The target is a DUF2188 domain-containing protein.

Target sequence: MSSERYVVLRYRDGWTVNIGADIVSLHPTEAEADQAARLKVEQAREAGRDAVFVGVLNTHTHLEEDR

Starting binder sequence: MSERERRRRERRIARLRRIIRQIRIELPALREFKREYERALRNADPGDERSRETYRDFIAQYEKNIRDRERNLRKARRLLREAEAQ

Co-folded model of the target and the binder:
Amino acid sequence: MSSERYVVLRYRDGWTVNIGADIVSLHPTEAEADQAARLKVEQAREAGRDAVFVGVLNTHTHLEEDR
Amino acid sequence: MSERERRRRERRIARLRRIIRQIRIELPALREFKREYERALRNADPGDERSRETYRDFIAQYEKNIRDRERNLRKARRLLREAEAQ
């Protein structure tokens, strides 16, 4: 378990990057928010902080036969 | 069973195990995050309806995603048992 857990959430007509209850950025697409969250995790790690990208909410999980 | 079929089954099993492990990591985090927003909602100024509405929206999203993960975990465990029995 890390101290900084980044999540991407749908917010109104866009997508947010959050840490806990804090919105850190807002993006027009899921892909841009995903990319931003991953970059923020990398930046946090380069700064010596424990960080992980938890994931994007409301994504579809593909179980084997769903393909 | 052919070697090709055996390899396909083994890849399916490995993928299902990875999915299960990931869900087991995600669920506690999602539940903790939902609780953080529940606390934020309780502590929010009663007159700050914009913040309260945002917190309620996030809580609903976490609830949906927790339910989806719980359902997917049950399904993935069932599919894994079926694949291992072949």
């Amino acid at each position: 378990m890390s101290s900084e857990r980044y999540v991407v959430l749908r917010y109104r007509d866009g997508w947010t990057v959050n840490i806990g209850a804090d919105i850190v950025s807002l993006h027009p697409t899921e892909a841009e928010a995903d990319q931003a969250a991953r970059l923020k995790v990398e930046q946090a790690r380069e700064a010596g902080r424990d960080a992980v990208f938890v994931g994007v909410l409301n994504t579809h999980t593909h179980l084997e036969e769903d393909r | 069973m052919s070697e090709r079929e055996r390899r396909r089954r083994e890849r399916r099993i490995a993928r299902l195990r990875r999915i299960i492990r990931q869900i087991r990591i995600e669920l506690p985090a999602l539940r903790e995050f939902k609780r953080e927003y529940e606390r934020a909602l309780r502590n929010a100024d009663p007159g700050d309806e914009r913040s309260r509405e945002t917190y309620r929206d996030f809580i609903a999203q976490y609830e949906k995603n927790i339910r989806d993960r719980e359902r997917n975990l049950r399904k993935a465990r069932r599919l894994l048992r079926e694949a291992e029995a072949q």

Every structure and outcome here comes from computation, so statements about binding describe predicted interface quality and have not been tested by experiment.

The first mutant, K64R/N65Q, leaves computed binding about where it was. Both positions are on the binder's second helix. K64 only grazes target N58, and the arginine finds no lasting partner. The longer Q65 still lies against target L57 and N58, but gives up the hydrogen bonds that N65 makes to the side chain and backbone of N58. Those bonds appear to be worth little in this setting, and the starting design remains the running best.

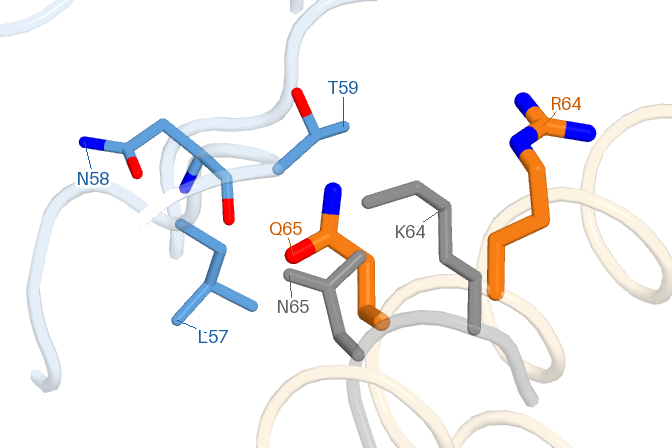
K64R and N65Q beside target L57, N58 and T59, with old side chains in gray, new ones in orange and target residues in blue. Here and below, any dashes link polar atoms that lie close in one sampled model; the text goes by what most predictions agree on, which may be fewer bonds.

With Y37V, on the first helix, the modelled interface improves greatly. The tyrosine hydrogen-bonds to target N18 and rests on A21, whereas valine keeps only the A21 contact. Nearby, binder Y62 gains packing against target V7 and a hydrogen bond to the G20 backbone, and binder Q61 reaches target L9. The target's G20–A21 loop has almost no side-chain bulk, so a smaller residue opposite it probably lets both helices settle more snugly. Y37V is carried forward.

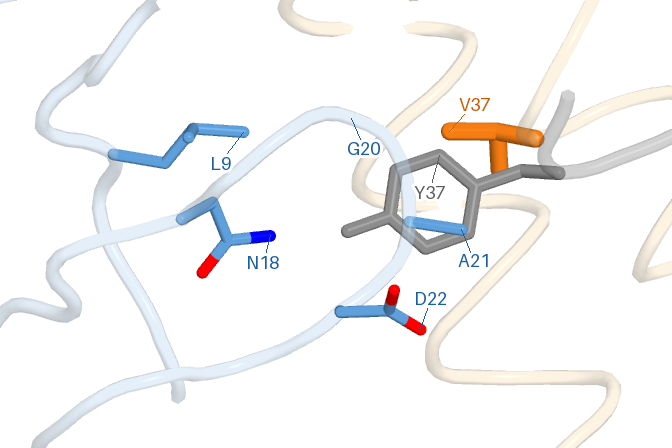
Y37V with target L9, N18, G20, A21 and D22.

Adding F33S/R69F is predicted to improve binding further. On the first helix, F33 lies against target R5, V7 and G20, which serine hardly reaches. On the second, R69 only skims target V56 and L57, while phenylalanine settles onto V54 and V56, a nonpolar patch well suited to a ring. Binder E36 and V37 also gain contact with target G20, and binder E32 trades its salt bridge to target R5 for packing. Either mutation could be responsible for the gain, and both join the running best.

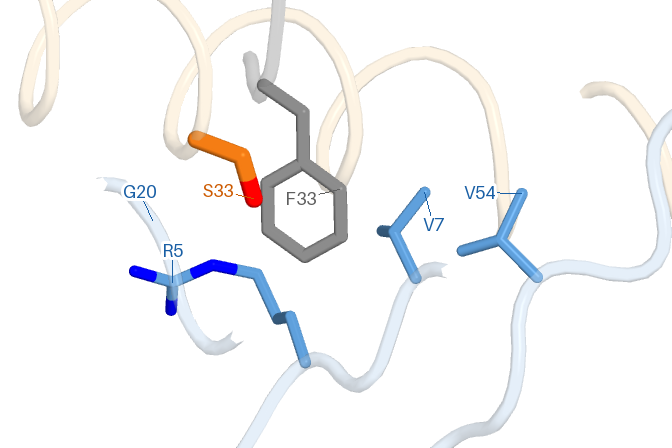
F33S with target R5, V7, G20 and V54.

V37N/Q61I sends computed binding sharply down. In the running best, V37 sits against target G20 and A21, while Q61, on the second helix, lies along target L9 and R10 and hydrogen-bonds to the R10 backbone. The mutant makes the first site polar and removes the amide from the second. It cannot be placed reliably on the target, so there are no new contacts to tell us which change matters.

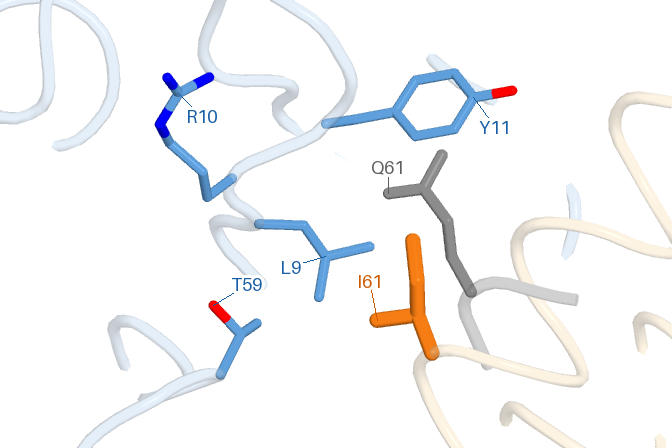
Q61I with target L9, R10, Y11 and T59.

K64R/N72Y makes no appreciable difference to the modelled interface. Position 64 has no persistent partner with either side chain. Further along the second helix, N72 touches target T59 and L63 and hydrogen-bonds to H60, whereas tyrosine lies against target L57 and L63. This looks like an even exchange of a polar contact for hydrophobic packing, and neither mutation is kept.

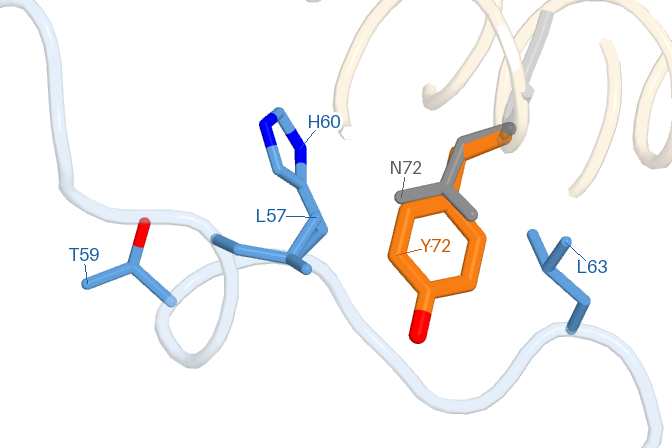
N72Y with target L57, T59, H60 and L63.

The modelled interface deteriorates severely with E36R/F58R. On the first helix, E36 forms a salt bridge with target R5. On the second, F58 covers target L9, Y11 and I23 on the face of the strands. Arginine at 36 reverses the charge and merely brushes target A21, while arginine at 58 leaves the hydrophobic patch for a hydrogen bond to the A21 backbone. The whole binder shifts. Both losses are plausible causes, and this mutant cannot separate them.

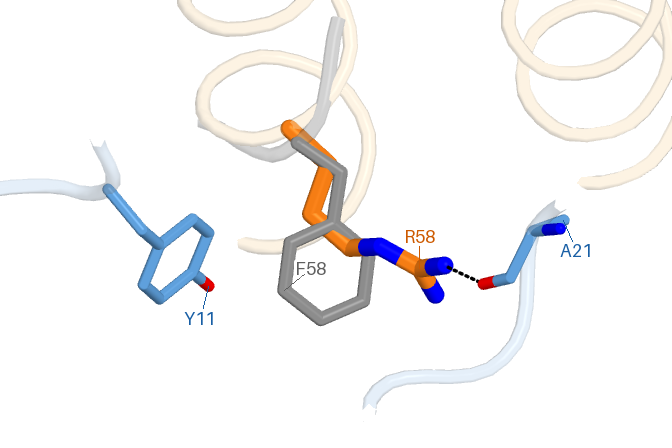
F58R with target Y11 and A21, the earlier binder superimposed on the mutant's pose.

Y62W/A76I is predicted to impair binding badly. Of these second-helix residues, Y62 is much more engaged, fitting against target V7 and L9 and hydrogen-bonding to the G20 backbone, while A76 is only at the edge of target L63. No dependable model of the complex emerges. Tryptophan is wider than tyrosine and lacks its hydroxyl, so a poor fit at 62 is a reasonable suspicion, though the added bulk at 76 may contribute.

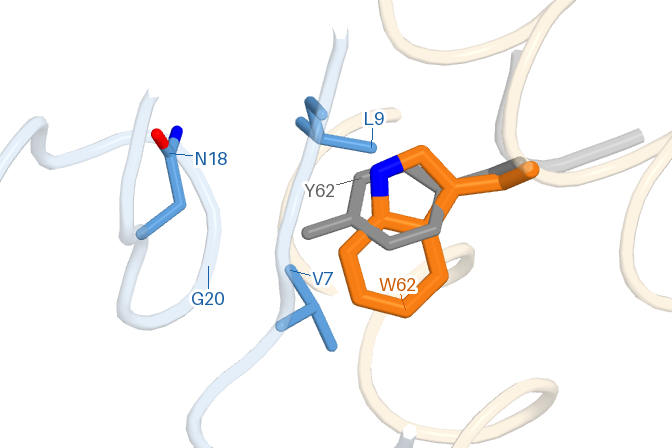
Y62W with target V7, L9, N18 and G20.

For Q61T/N65V, computed binding goes down steeply. Threonine is probably too short to reproduce the hydrogen bond from Q61 to the backbone of target R10, and valine replaces an asparagine that now rests on target V56. The mutant also puts β-branched residues, which helices tend to disfavor, on successive turns of the second helix. These explanations remain conjecture, because its position on the target is uncertain.

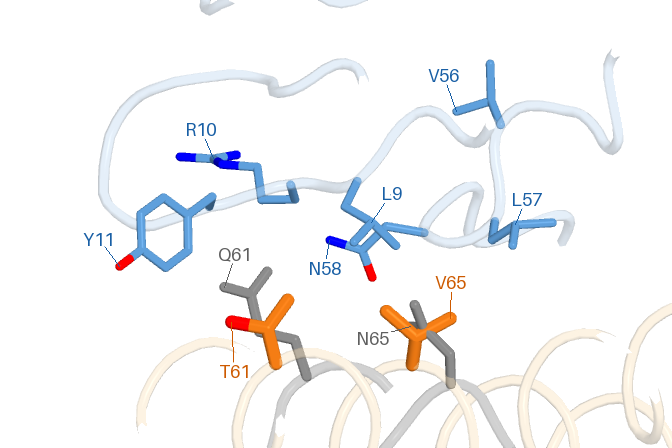
Q61T and N65V with target L9, R10, Y11, V56, L57 and N58.

F58L/A76N is predicted to impair binding. Leucine keeps contact with target Y11 and picks up A21, but no longer reaches L9 and I23 as the phenyl ring does. Position 76 stays peripheral, now just grazing target H60. The hydrogen bond from binder Q61 to target R10 and the salt bridge from binder K75 to target E64 both disappear, and a new bridge from binder D57 to target R12 evidently does not compensate. Hydrophobicity alone may not be enough at 58.

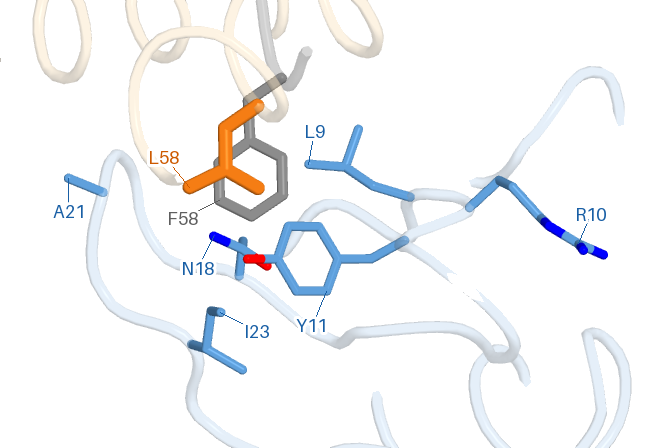
F58L with target L9, Y11, N18, A21 and I23.

R8E/S33R brings a large deterioration in the modelled interface. R8, near the start of the first helix, has only a glancing contact with target R67. S33 sits close to target R5, V7 and G20, so an arginine there would bring a long, positive side chain up to another arginine. Repulsion is an appealing explanation, but the mutant has no trustworthy placement, and the charge reversal at 8 cannot be ruled out.

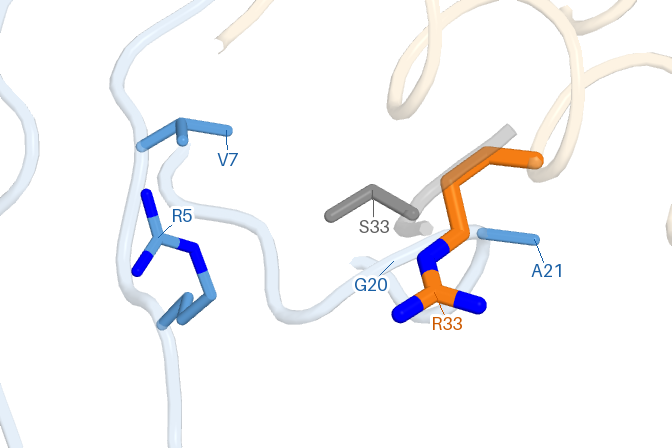
S33R with target R5, V7, G20 and A21.

Computed binding goes down with F58Q/F69W. Glutamine touches target L9 and A21 and hydrogen-bonds to the A21 backbone, but leaves Y11 and I23. Tryptophan at 69 keeps target V56 and exchanges V54 for G55. As in the leucine mutant, binder Q61 loses its hydrogen bond to target R10, which suggests that F58 helps to position this stretch of helix. Each replacement of F58 has had a companion mutation, however, so that remains an inference.

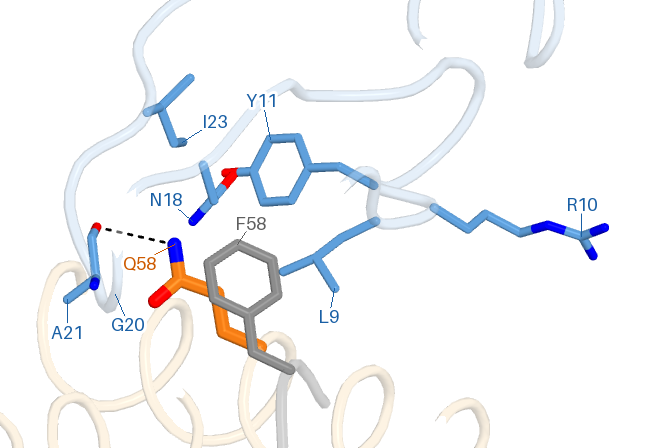
F58Q with target L9, R10, Y11, A21 and I23.

With E26I/N72S, the modelled interface deteriorates. Isoleucine at 26, on the first helix, meets target V54 just as glutamate does. Serine at 72 preserves the hydrogen bond to target H60 but loses the packing against T59 and L63, and binder F69 slips off target V54. Thinner coverage of the target's long C-terminal loop may be the cost, although the effect of E26I is not isolated.

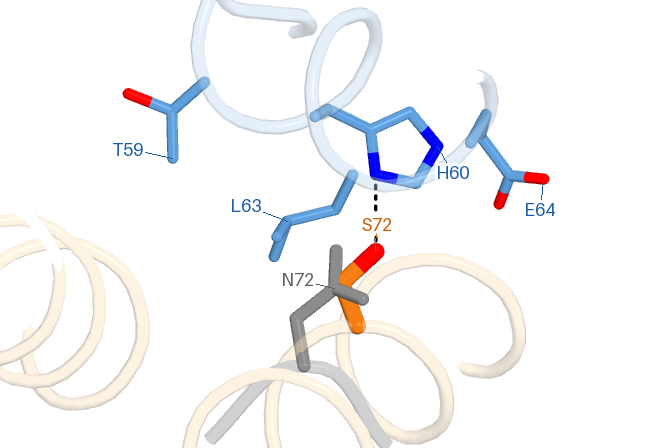
N72S with target T59, H60, L63 and E64.

N72Y on its own leaves computed binding essentially unchanged. The ring rests against target H60 and L63, giving up the asparagine's hydrogen bond to H60 and its contact with T59. As with K64R/N72Y, gains and losses seem to balance. The running best is still Y37V/F33S/R69F.

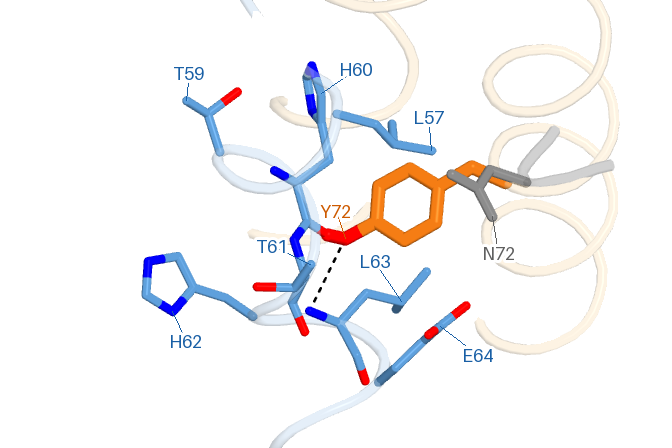
N72Y with target L57 and the loop from T59 to E64.

Q61I, also made alone, is predicted to impair binding severely. Isoleucine cannot form the glutamine's side-chain hydrogen bond to the backbone of target R10, and it makes only fleeting contact with target L9, R10, Y11, L57 and N58. The binder moves, with its L30 sliding from target V54 to L57. In this background the glutamine appears to hold the helix in register, and its loss could be enough to explain the V37N/Q61I result.

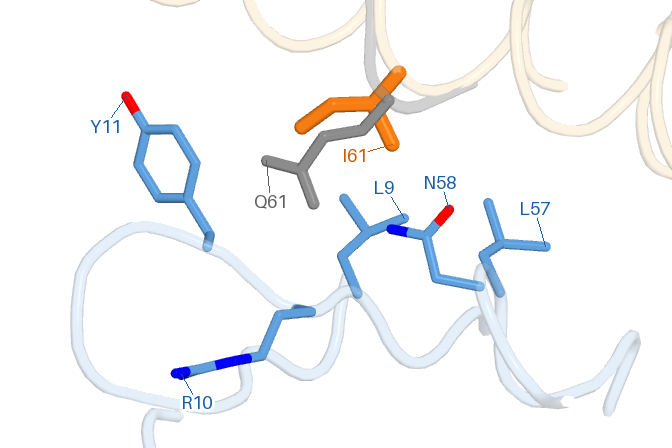
Q61I with target L9, R10, Y11, L57 and N58.

The modelled interface holds about level with R15G/E26W, both on the first helix. Glycine removes the hydrogen bond from R15 to the backbone of target H62. Tryptophan keeps the contact with target V54, extends it to G55 and hydrogen-bonds to the F53 backbone. A gain at one site may offset a loss at the other, or neither may matter much. The pair is not carried forward.

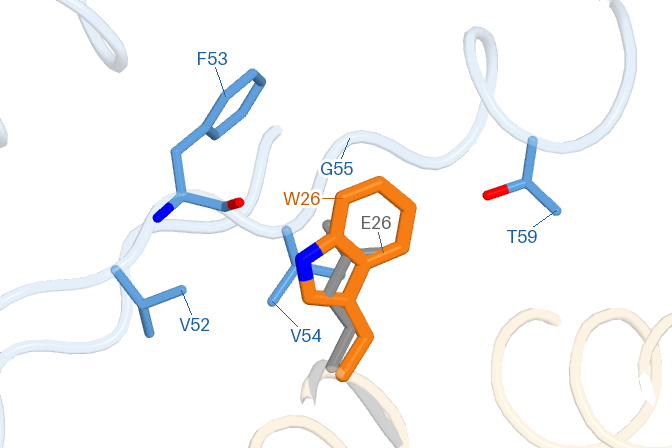
E26W with target V52, F53, V54, G55 and T59.

When the two mutations are combined as Q61I/N72Y, computed binding goes up. I61 now fits against target L9 and Y11, next to binder F58, which gains contact with target N18. Y72 lies along target L57, N58, T59 and L63 and hydrogen-bonds to the N58 backbone, a fuller engagement than it manages alone.

The single mutants would not have foretold this, since on the same background one is strongly harmful and the other neutral. Perhaps giving up the bond to target R10 lets the second helix adjust so that tyrosine can seat itself, while the tyrosine in turn holds isoleucine over the hydrophobic strand. Both mutations enter the running best.

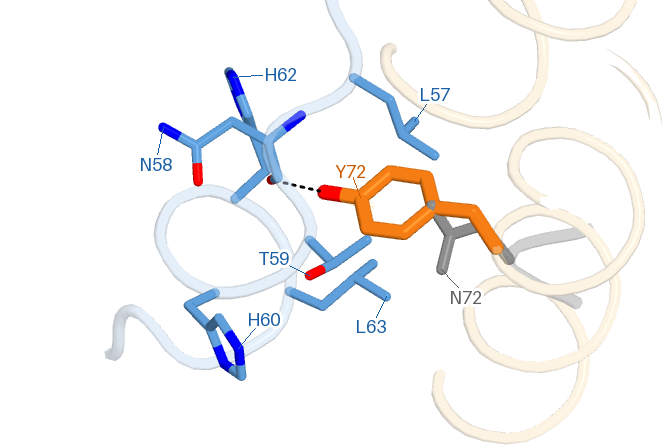
N72Y with target L57, N58, T59, H60, H62 and L63.

R12N/E36D makes the modelled interface deteriorate sharply. Binder R12, on the first helix, hydrogen-bonds to the backbone of target L63, and the shorter asparagine finds no stable partner. Aspartate at 36 keeps the salt bridge to target R5 but loses contact with G20. The binder shifts, and its I61 comes away from target L9. Keeping the charge pair is therefore not enough here, and the shorter reach at either position could be to blame.

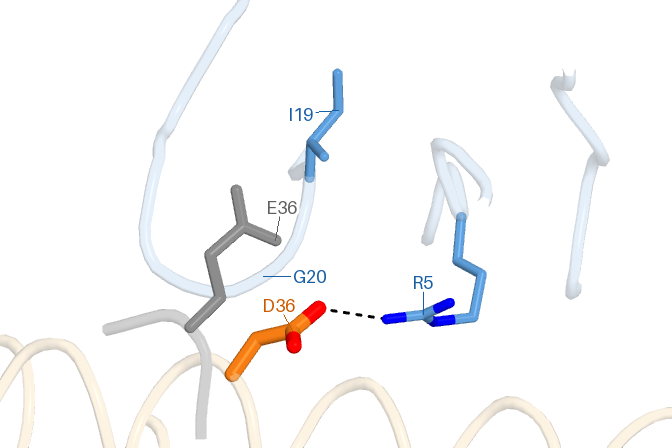
E36D with target R5, I19 and G20.

L30G/Y72F is predicted to impair binding. Glycine all but removes the contact between L30 and target V54, and may loosen the first helix. Phenylalanine at 72 keeps target L57 and L63 and adds H60, but loses N58 and T59, including the backbone hydrogen bond that needs a hydroxyl. Either change could account for the decline, and neither is kept.

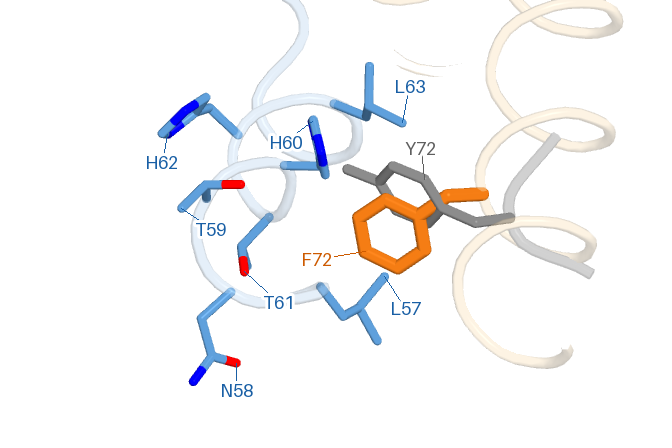
Y72F with the target loop from L57 to L63.

The best design overall is thus F33S/Y37V/Q61I/R69F/N72Y. Its interface is modelled with confidence, and its predicted binding is far better than that of the starting design.

Final binder sequence: MSERERRRRERRIARLRRIIRQIRIELPALRESKREVERALRNADPGDERSRETYRDFIAIYEKNIRDFERYLRKARRLLREAEAQ

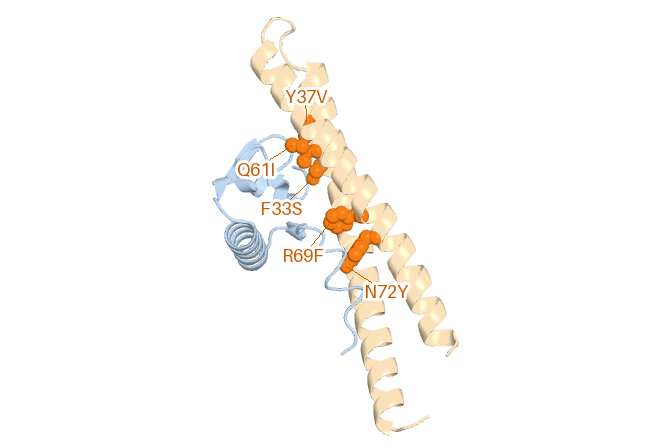
The whole final complex, with the target in pale blue, the binder in pale orange and the side chains that differ from the start as orange spheres.

The predictions favor a binder that covers both the hydrophobic face of the target's strands and its long C-terminal loop. On the strands, they favor F58 spanning target L9, Y11 and I23, with Y62 resting on target V7 and L9 and bonding to the G20 backbone. Opposite the target's G20–A21 loop they prefer a compact residue, and valine at 37 is the one gain traceable to a single mutation. Around target R5, the preferred arrangement has a glutamate at 36 for the salt bridge and a small residue at 33, where serine hydrogen-bonds to that arginine in the final model.

From target V54 onward, the models favor nonpolar and aromatic coverage, with binder L30 on target V54, binder F69 on target L57, and binder I19 and L79 on target L63. Long basic side chains complete this edge, as binder R12 and R15 reach the loop backbone and binder K75 pairs with target E64. Positions 61 and 72 are best chosen together: glutamine at 61 works with asparagine or tyrosine at 72, whereas isoleucine is favored only alongside the tyrosine.

The predictions argue against tyrosine at 37 and against removing Q61 without that support. More tentatively, since the evidence comes from double mutants, they disfavor positive charge at 33 or 36, a nonaromatic residue at 58, tryptophan at 62, and shorter side chains at 12, 30, 36 or 72.